A tyrosine on a strand is the landmark of this site on a DJ-1/PfpI domain-containing protein from Actinomycetes. Around it, loops and helices present a mixture of hydrophobic and charged side chains to a helical minibinder of 91 residues. Every structure here is predicted, and every effect on binding is computed from those models rather than measured.

The target sequence: MSLTGRTIAVLAGEGYQELELWYPVLRAREAGADVAVVTSAPSGVDSHLGYPLIPVGQDTEPSRFDAVVVAGTVTGVPALSDAQTALLRAAEADAKPIYTIGTAGEIAAAGARRFASADALPELMRALVSDLSQ

The starting binder: GEEEEIEALVEFLEGMSKEEAEQYLQILKKILLKKFKKVFEGVAEELLEGEDREGSAIDRNYEKLKKIYKLDRILEKVKKKLKKRFKKRKR

Predicted starting complex, target first:
Amino acid sequence: MSLTGRTIAVLAGEGYQELELWYPVLRAREAGADVAVVTSAPSGVDSHLGYPLIPVGQDTEPSRFDAVVVAGTVTGVPALSDAQTALLRAAEADAKPIYTIGTAGEIAAAGARRFASADALPELMRALVSDLSQ
Amino acid sequence: GEEEEIEALVEFLEGMSKEEAEQYLQILKKILLKKFKKVFEGVAEELLEGEDREGSAIDRNYEKLKKIYKLDRILEKVKKKLKKRFKKRKR
Repeated sequence: MSLTGRTIAVLAGEGYQELELWYPVLRAREAGADVAVVTSAPSGVDSHLGYPLIPVGQDTEPSRFDAVVVAGTVTGVPALSDAQTALLRAAEADAKPIYTIGTAGEIAAAGARRFASADALPELMRALVSDLSQ
Repeated sequence: GEEEEIEALVEFLEGMSKEEAEQYLQILKKILLKKFKKVFEGVAEELLEGEDREGSAIDRNYEKLKKIYKLDRILEKVKKKLKKRFKKRKR
């Protein structure tokens, strides 16, 4: 399946769950999408196990993205930065797809599709590809 | 199952000081981090091979990553239960 020509934002906070973050990122890139990983701290964040994620200088203008994925944490609801929240609210306002996984599902986001755990990650990606392959 | 594993580890760690139990859990998390890095960097190597292989590189390694995910969640549940038990002991 192809996401060529699509741009996806994946949001990560401090203590992000490794699989909940990296599975969507890598699967979407393999499908041809331009994926921007947007961290809560501009200098980067660490995963729950301590694996660093340092963002590259990507364009994070909210209108750029076709969809938003929000990765959860192991310990609680992700604390989104103002920049991450702006991306989420822009996606809501434009009726763009929003997907949450794990603890991110407790974040209020109108129309968001919620996926409970790592077991649902392949289903999340199938839904995303289907929603955006039109 | 998972709950039995959690209770066994809580019982084991409850037999040591709070500080020792916390250090033990940190060591286990470092071991899990090392395992995650090995699998994840292997996925990165598969991606550098380009499109020579069928399917998704992360899907081929998905079961390994899920095992690490499950173990990390077990350790976090153990940590939470243990904190409650040490709080009760301070009385």

Each mutant is made from the best design so far, called the incumbent, and compared with it. Edited residues always belong to the binder.

The first mutant has proline in place of Leu47, in helix 2. Its predicted binding strength is level with the incumbent's. Leucine rests against the target's Leu26 and Glu30, whereas proline finds no lasting partner. Those contacts seem dispensable, although new ones elsewhere, including a salt bridge from binder Arg73 to target Glu20, may compensate. Leucine stays.

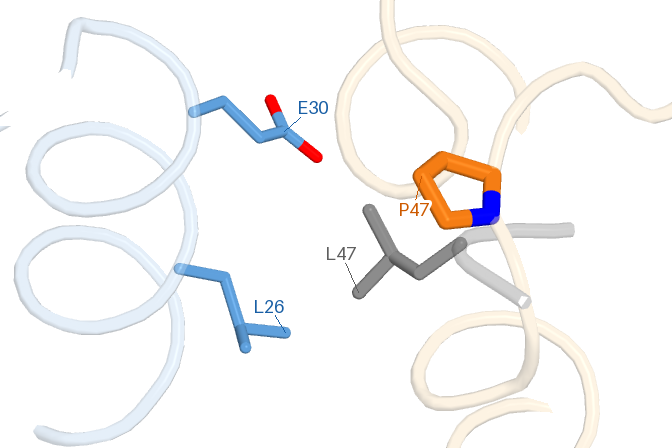
Proline (new, orange) in place of Leu47 (old, gray), with target Leu26 and Glu30 in blue. Each close-up shows one of several predicted models, with close polar atoms joined by dashes; a bond that most other predictions lack is treated as absent in the text.

With glutamate in place of Asp72, in helix 3, modelled binding is better than the incumbent's. Aspartate hydrogen-bonds to target His48 and touches Leu49. Glutamate, one methylene longer, hydrogen-bonds to target Gln17 instead and lies against His48, Leu49 and Val74. Both acids sit near the target's like-charged Glu18, so the gain probably reflects reach more than relief of repulsion. Glu72 is carried forward.

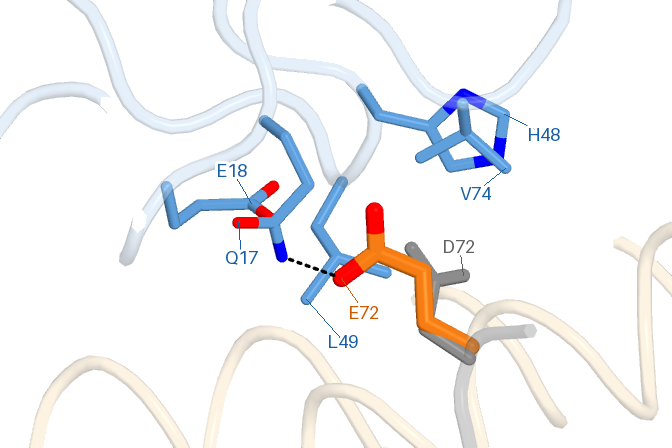
Glutamate in place of Asp72, with target Gln17, Glu18, His48, Leu49 and Val74.

Think of phenylalanine in place of Lys29 (helix 2), together with asparagine in place of Ser56 (the loop before helix 3), as a large predicted downgrade. Phenylalanine still touches target Leu49, but its ring cannot donate lysine's hydrogen bond to the His48 backbone. Asparagine gives up serine's contact with target Arg27 and its hydrogen bond to Glu30. Either edit could be responsible, and neither is kept.

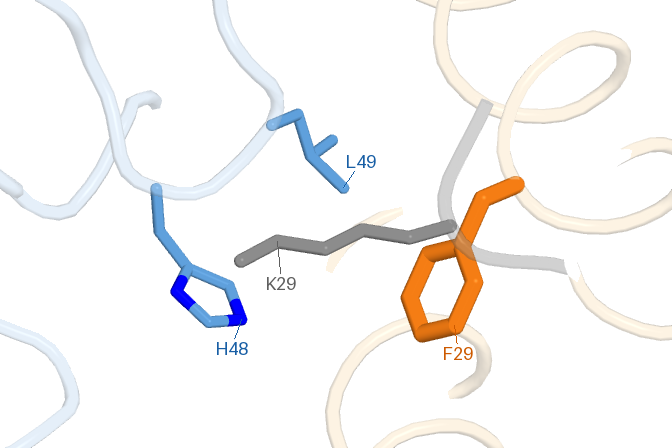
Phenylalanine in place of Lys29, with target His48 and Leu49.

Relative to the incumbent, isoleucine in place of Glu5 and methionine in place of Lys66 together strengthen the computed association. Position 5, in helix 1, has no stable target contact either way. In helix 3, lysine's salt bridge to target Asp119 gives way to methionine lying across Leu19, Ala118 and Asp119. Covering nonpolar surface may be worth more than that charge pair, though the edits are not tested separately. Both are kept, even though binder Ser56 loses its hydrogen bond to target Glu30.

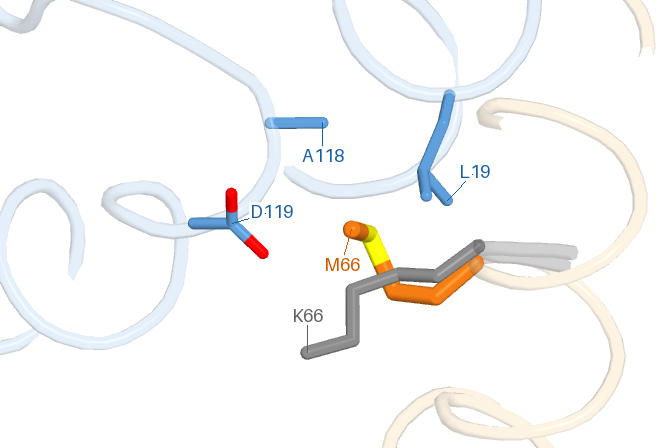
Methionine in place of Lys66, with target Leu19, Ala118 and Asp119.

Modelled next is proline in place of Lys29, and it appears to leave binding unaffected. The hydrogen bond to the backbone of target His48 disappears, and proline only grazes Leu49, while binder Phe36 and Phe40 pick up new contacts. That bond therefore looks unnecessary, at least when helix 2 can rearrange its contacts. Lysine stays.

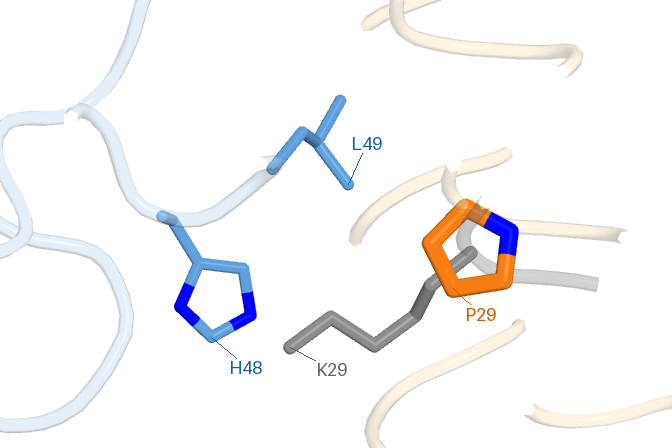
Proline in place of Lys29, with target His48 and Leu49.

For the mutant with leucine in place of Lys29 and arginine in place of Ser56, predicted binding strength is lower than the incumbent's. Leucine loses the bond to target His48 and only skims Leu49. Serine's contacts with target Arg27 and Glu30 are already faint, and arginine merely brushes Glu30. Since proline is tolerated at 29, suspicion falls on a bulky positive charge near Arg27, but leucine may contribute too. Both edits are dropped.

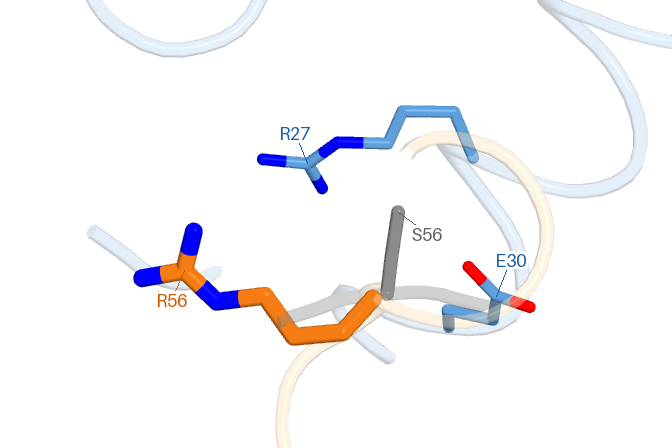
Arginine in place of Ser56, with target Arg27 and Glu30.

With methionine in place of Leu65, in helix 3, computed binding is on par with the incumbent's. Both side chains lean on target Leu19, which seems to accept either of these similarly sized hydrophobic partners. The incumbent stands.

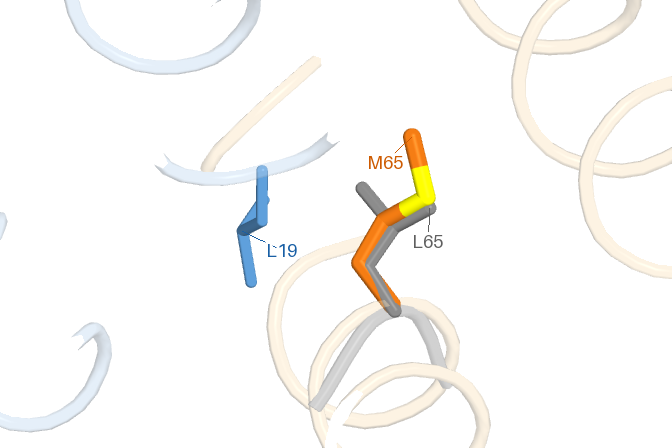
Methionine in place of Leu65, with target Leu19.

Think of asparagine in place of Phe36, in helix 2, as a severe downgrade to predicted binding. The ring lies against target Glu18 and Tyr51, the landmark tyrosine, whereas asparagine touches only Leu49. A small polar amide presumably cannot replace a broad aromatic face. Phenylalanine stays.

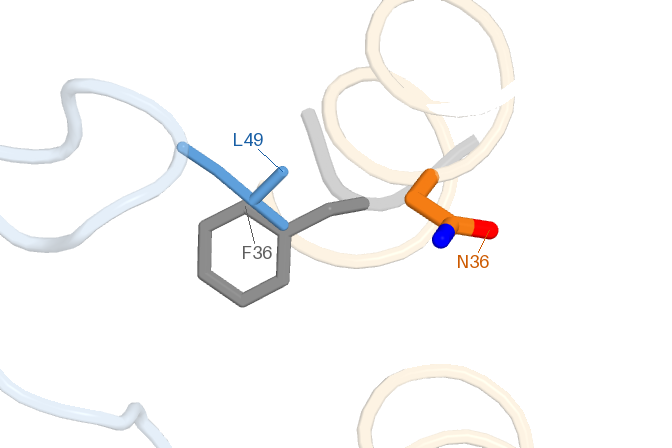
Asparagine in place of Phe36, with target Leu49 and the old binder laid onto the new pose.

Relative to the incumbent, aspartate in place of Glu41 does not alter the modelled association. Either acid at this helix 2 position only brushes target Tyr51, so shortening the side chain probably has little to disturb. The edit is not adopted.

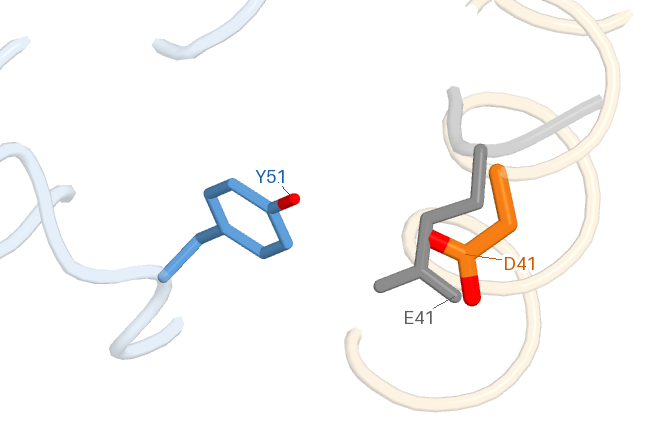
Aspartate in place of Glu41, with target Tyr51.

Modelled here is alanine in place of Leu47, which appears to leave binding as it is. Leucine's contact with target Glu30 dwindles to a graze. As with proline, this suggests that the side chain at 47 contributes little. The incumbent is unchanged.

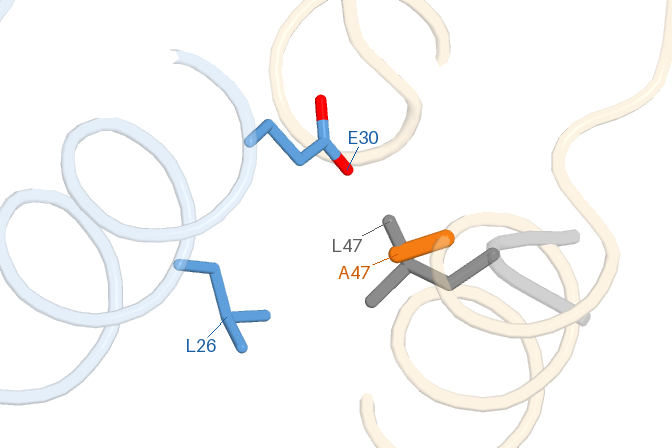
Alanine in place of Leu47, with target Leu26 and Glu30.

With isoleucine in place of Leu33, in helix 2, predicted binding strength falls below the incumbent's. Leucine spans target Leu49, Gly50 and Tyr51, while its isomer reaches only Leu49. Isoleucine branches closer to the backbone, a shape that may fit poorly here. Leucine is retained.

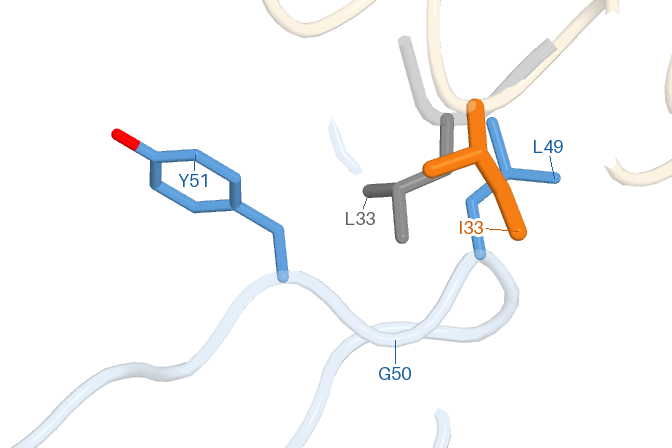
Isoleucine in place of Leu33, with target Leu49, Gly50 and Tyr51.

With alanine in place of Leu33, computed binding matches the incumbent's. Alanine also reaches only target Leu49, so losing Gly50 and Tyr51 cannot by itself explain isoleucine's result. Branching may be the difference, or this mutant may be compensated by a restored hydrogen bond from binder Ser56 to target Glu30. The contacts do not settle it, and leucine stays.

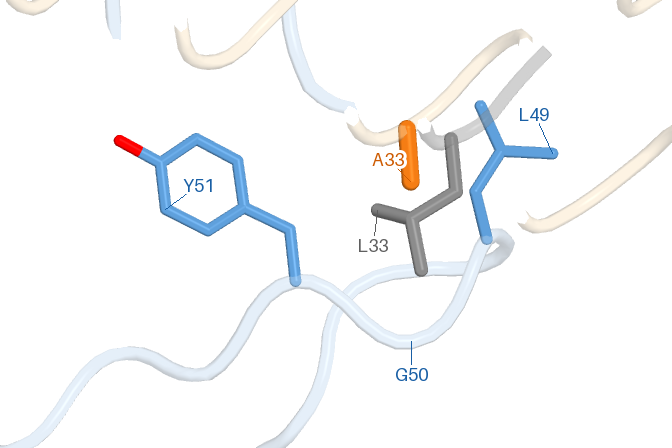
Alanine in place of Leu33, with target Leu49, Gly50 and Tyr51.

Think of arginine in place of Lys70, in helix 3, as neutral for predicted binding. The positive charge is preserved, and neither side chain does more than skim target Asp119. The edit is left behind.

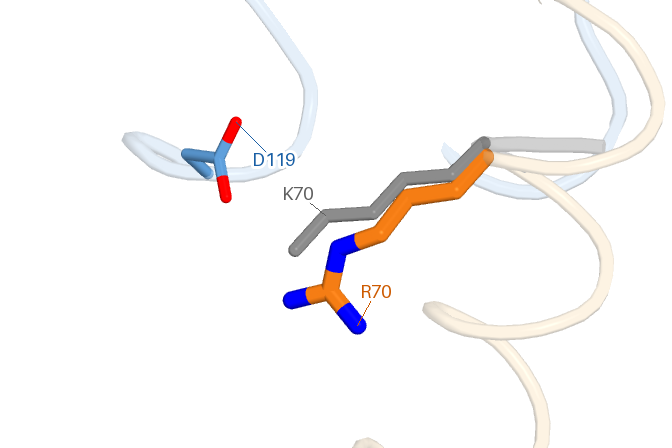
Arginine in place of Lys70, with target Asp119.

Relative to the incumbent, isoleucine in place of Phe40, in helix 2, strengthens the predicted association. Both side chains nestle among target Trp22, Leu26 and Tyr51. One turn away, however, binder Phe36 gains contacts with target Leu19 and Trp22. The smaller residue plausibly lets its neighbour's ring settle into the hydrophobic patch, which is a reason to look beyond the edited position. Ile40 is carried forward.

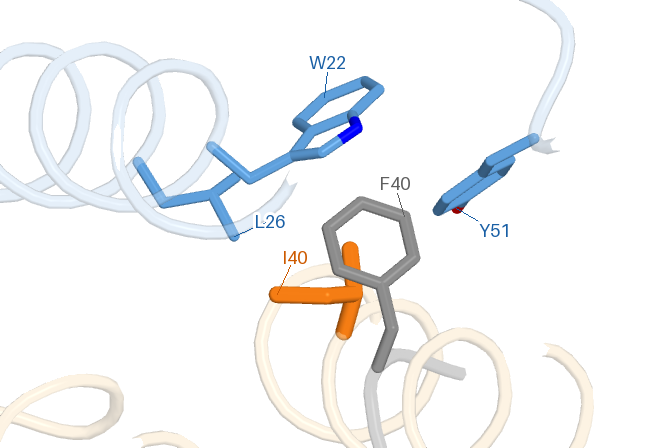
Isoleucine in place of Phe40, with target Trp22, Leu26 and Tyr51.

Modelled together, tyrosine in place of Leu65 and phenylalanine in place of Tyr69 appear to impair binding greatly. These helix 3 positions keep their target partners: Leu19 for 65, Gln17 and Ala118 for 69. Nearby, though, binder Tyr62 loses its contact with target Tyr23 and its hydrogen bond to the Ala118 backbone. Extra bulk at 65 may displace it, but the missing hydroxyl at 69 could also matter. Neither edit is kept.

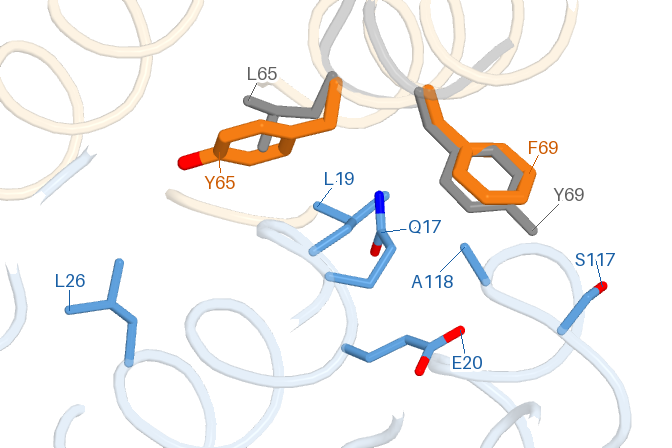
Tyrosine in place of Leu65 and phenylalanine in place of Tyr69, with target residues including Gln17, Leu19, Glu20 and Ala118.

For phenylalanine in place of Ile40 combined with glycine in place of Ser56, predicted binding strength is lower than the incumbent's. Position 40 keeps its partners, but binder Phe36 loses target Leu19 and Trp22, supporting the idea that the rings crowd each other. Glycine also forfeits serine's contact with target Arg27 and hydrogen bond to Glu30. The reversal at 40 could explain the decline alone, so glycine's cost is unknown. Both edits are dropped.

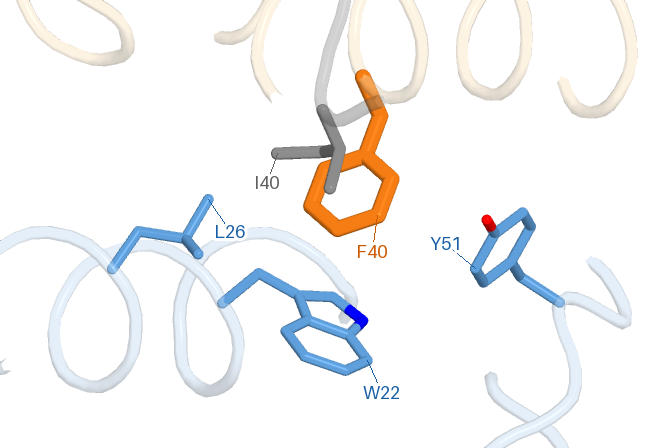
Phenylalanine in place of Ile40, with target Trp22, Leu26 and Tyr51.

The best design overall carries Ile5, Ile40, Met66 and Glu72. It is predicted to bind far better than the start, and its interface is modelled with confidence.

Its sequence: GEEEIIEALVEFLEGMSKEEAEQYLQILKKILLKKFKKVIEGVAEELLEGEDREGSAIDRNYEKLMKIYKLERILEKVKKKLKKRFKKRKR

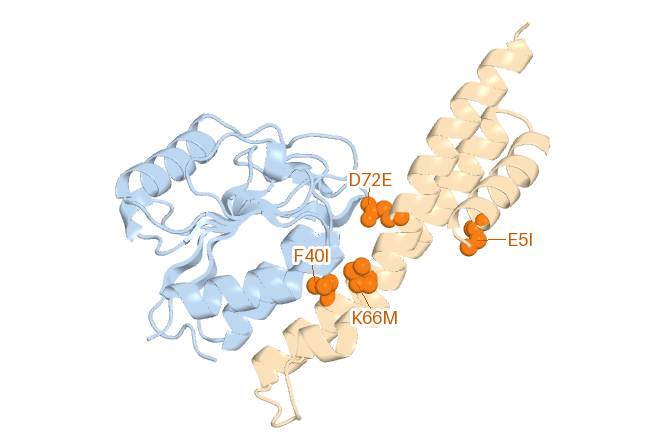
The final complex, with the target pale blue, the binder pale orange and side chains that differ from the start as orange spheres.

The predictions favor a hydrophobic face on helix 2 against the target's Leu19, Trp22, Leu26, Leu49 and Tyr51, with an aromatic ring at binder position 36 and a smaller aliphatic neighbour at 40. Leucine or alanine serves at 33. On helix 3, they favor glutamate at 72 reaching target Gln17, leucine or methionine at 65, and probably methionine at 66, whose gain comes paired with Ile5. The best model also keeps binder Tyr62 against target Tyr23, binder Asp59 paired with target Arg27, and binder Glu76 bonded to target His48, though none of these is tested by an edit.

The predictions argue against a small polar residue at 36, isoleucine at 33 and phenylalanine at 40. With less certainty, because the evidence comes from paired edits, they also discourage replacing Ser56 or combining tyrosine at 65 with phenylalanine at 69. Binder positions 41, 47 and 70 look tolerant of the edits tried, with no predicted gain.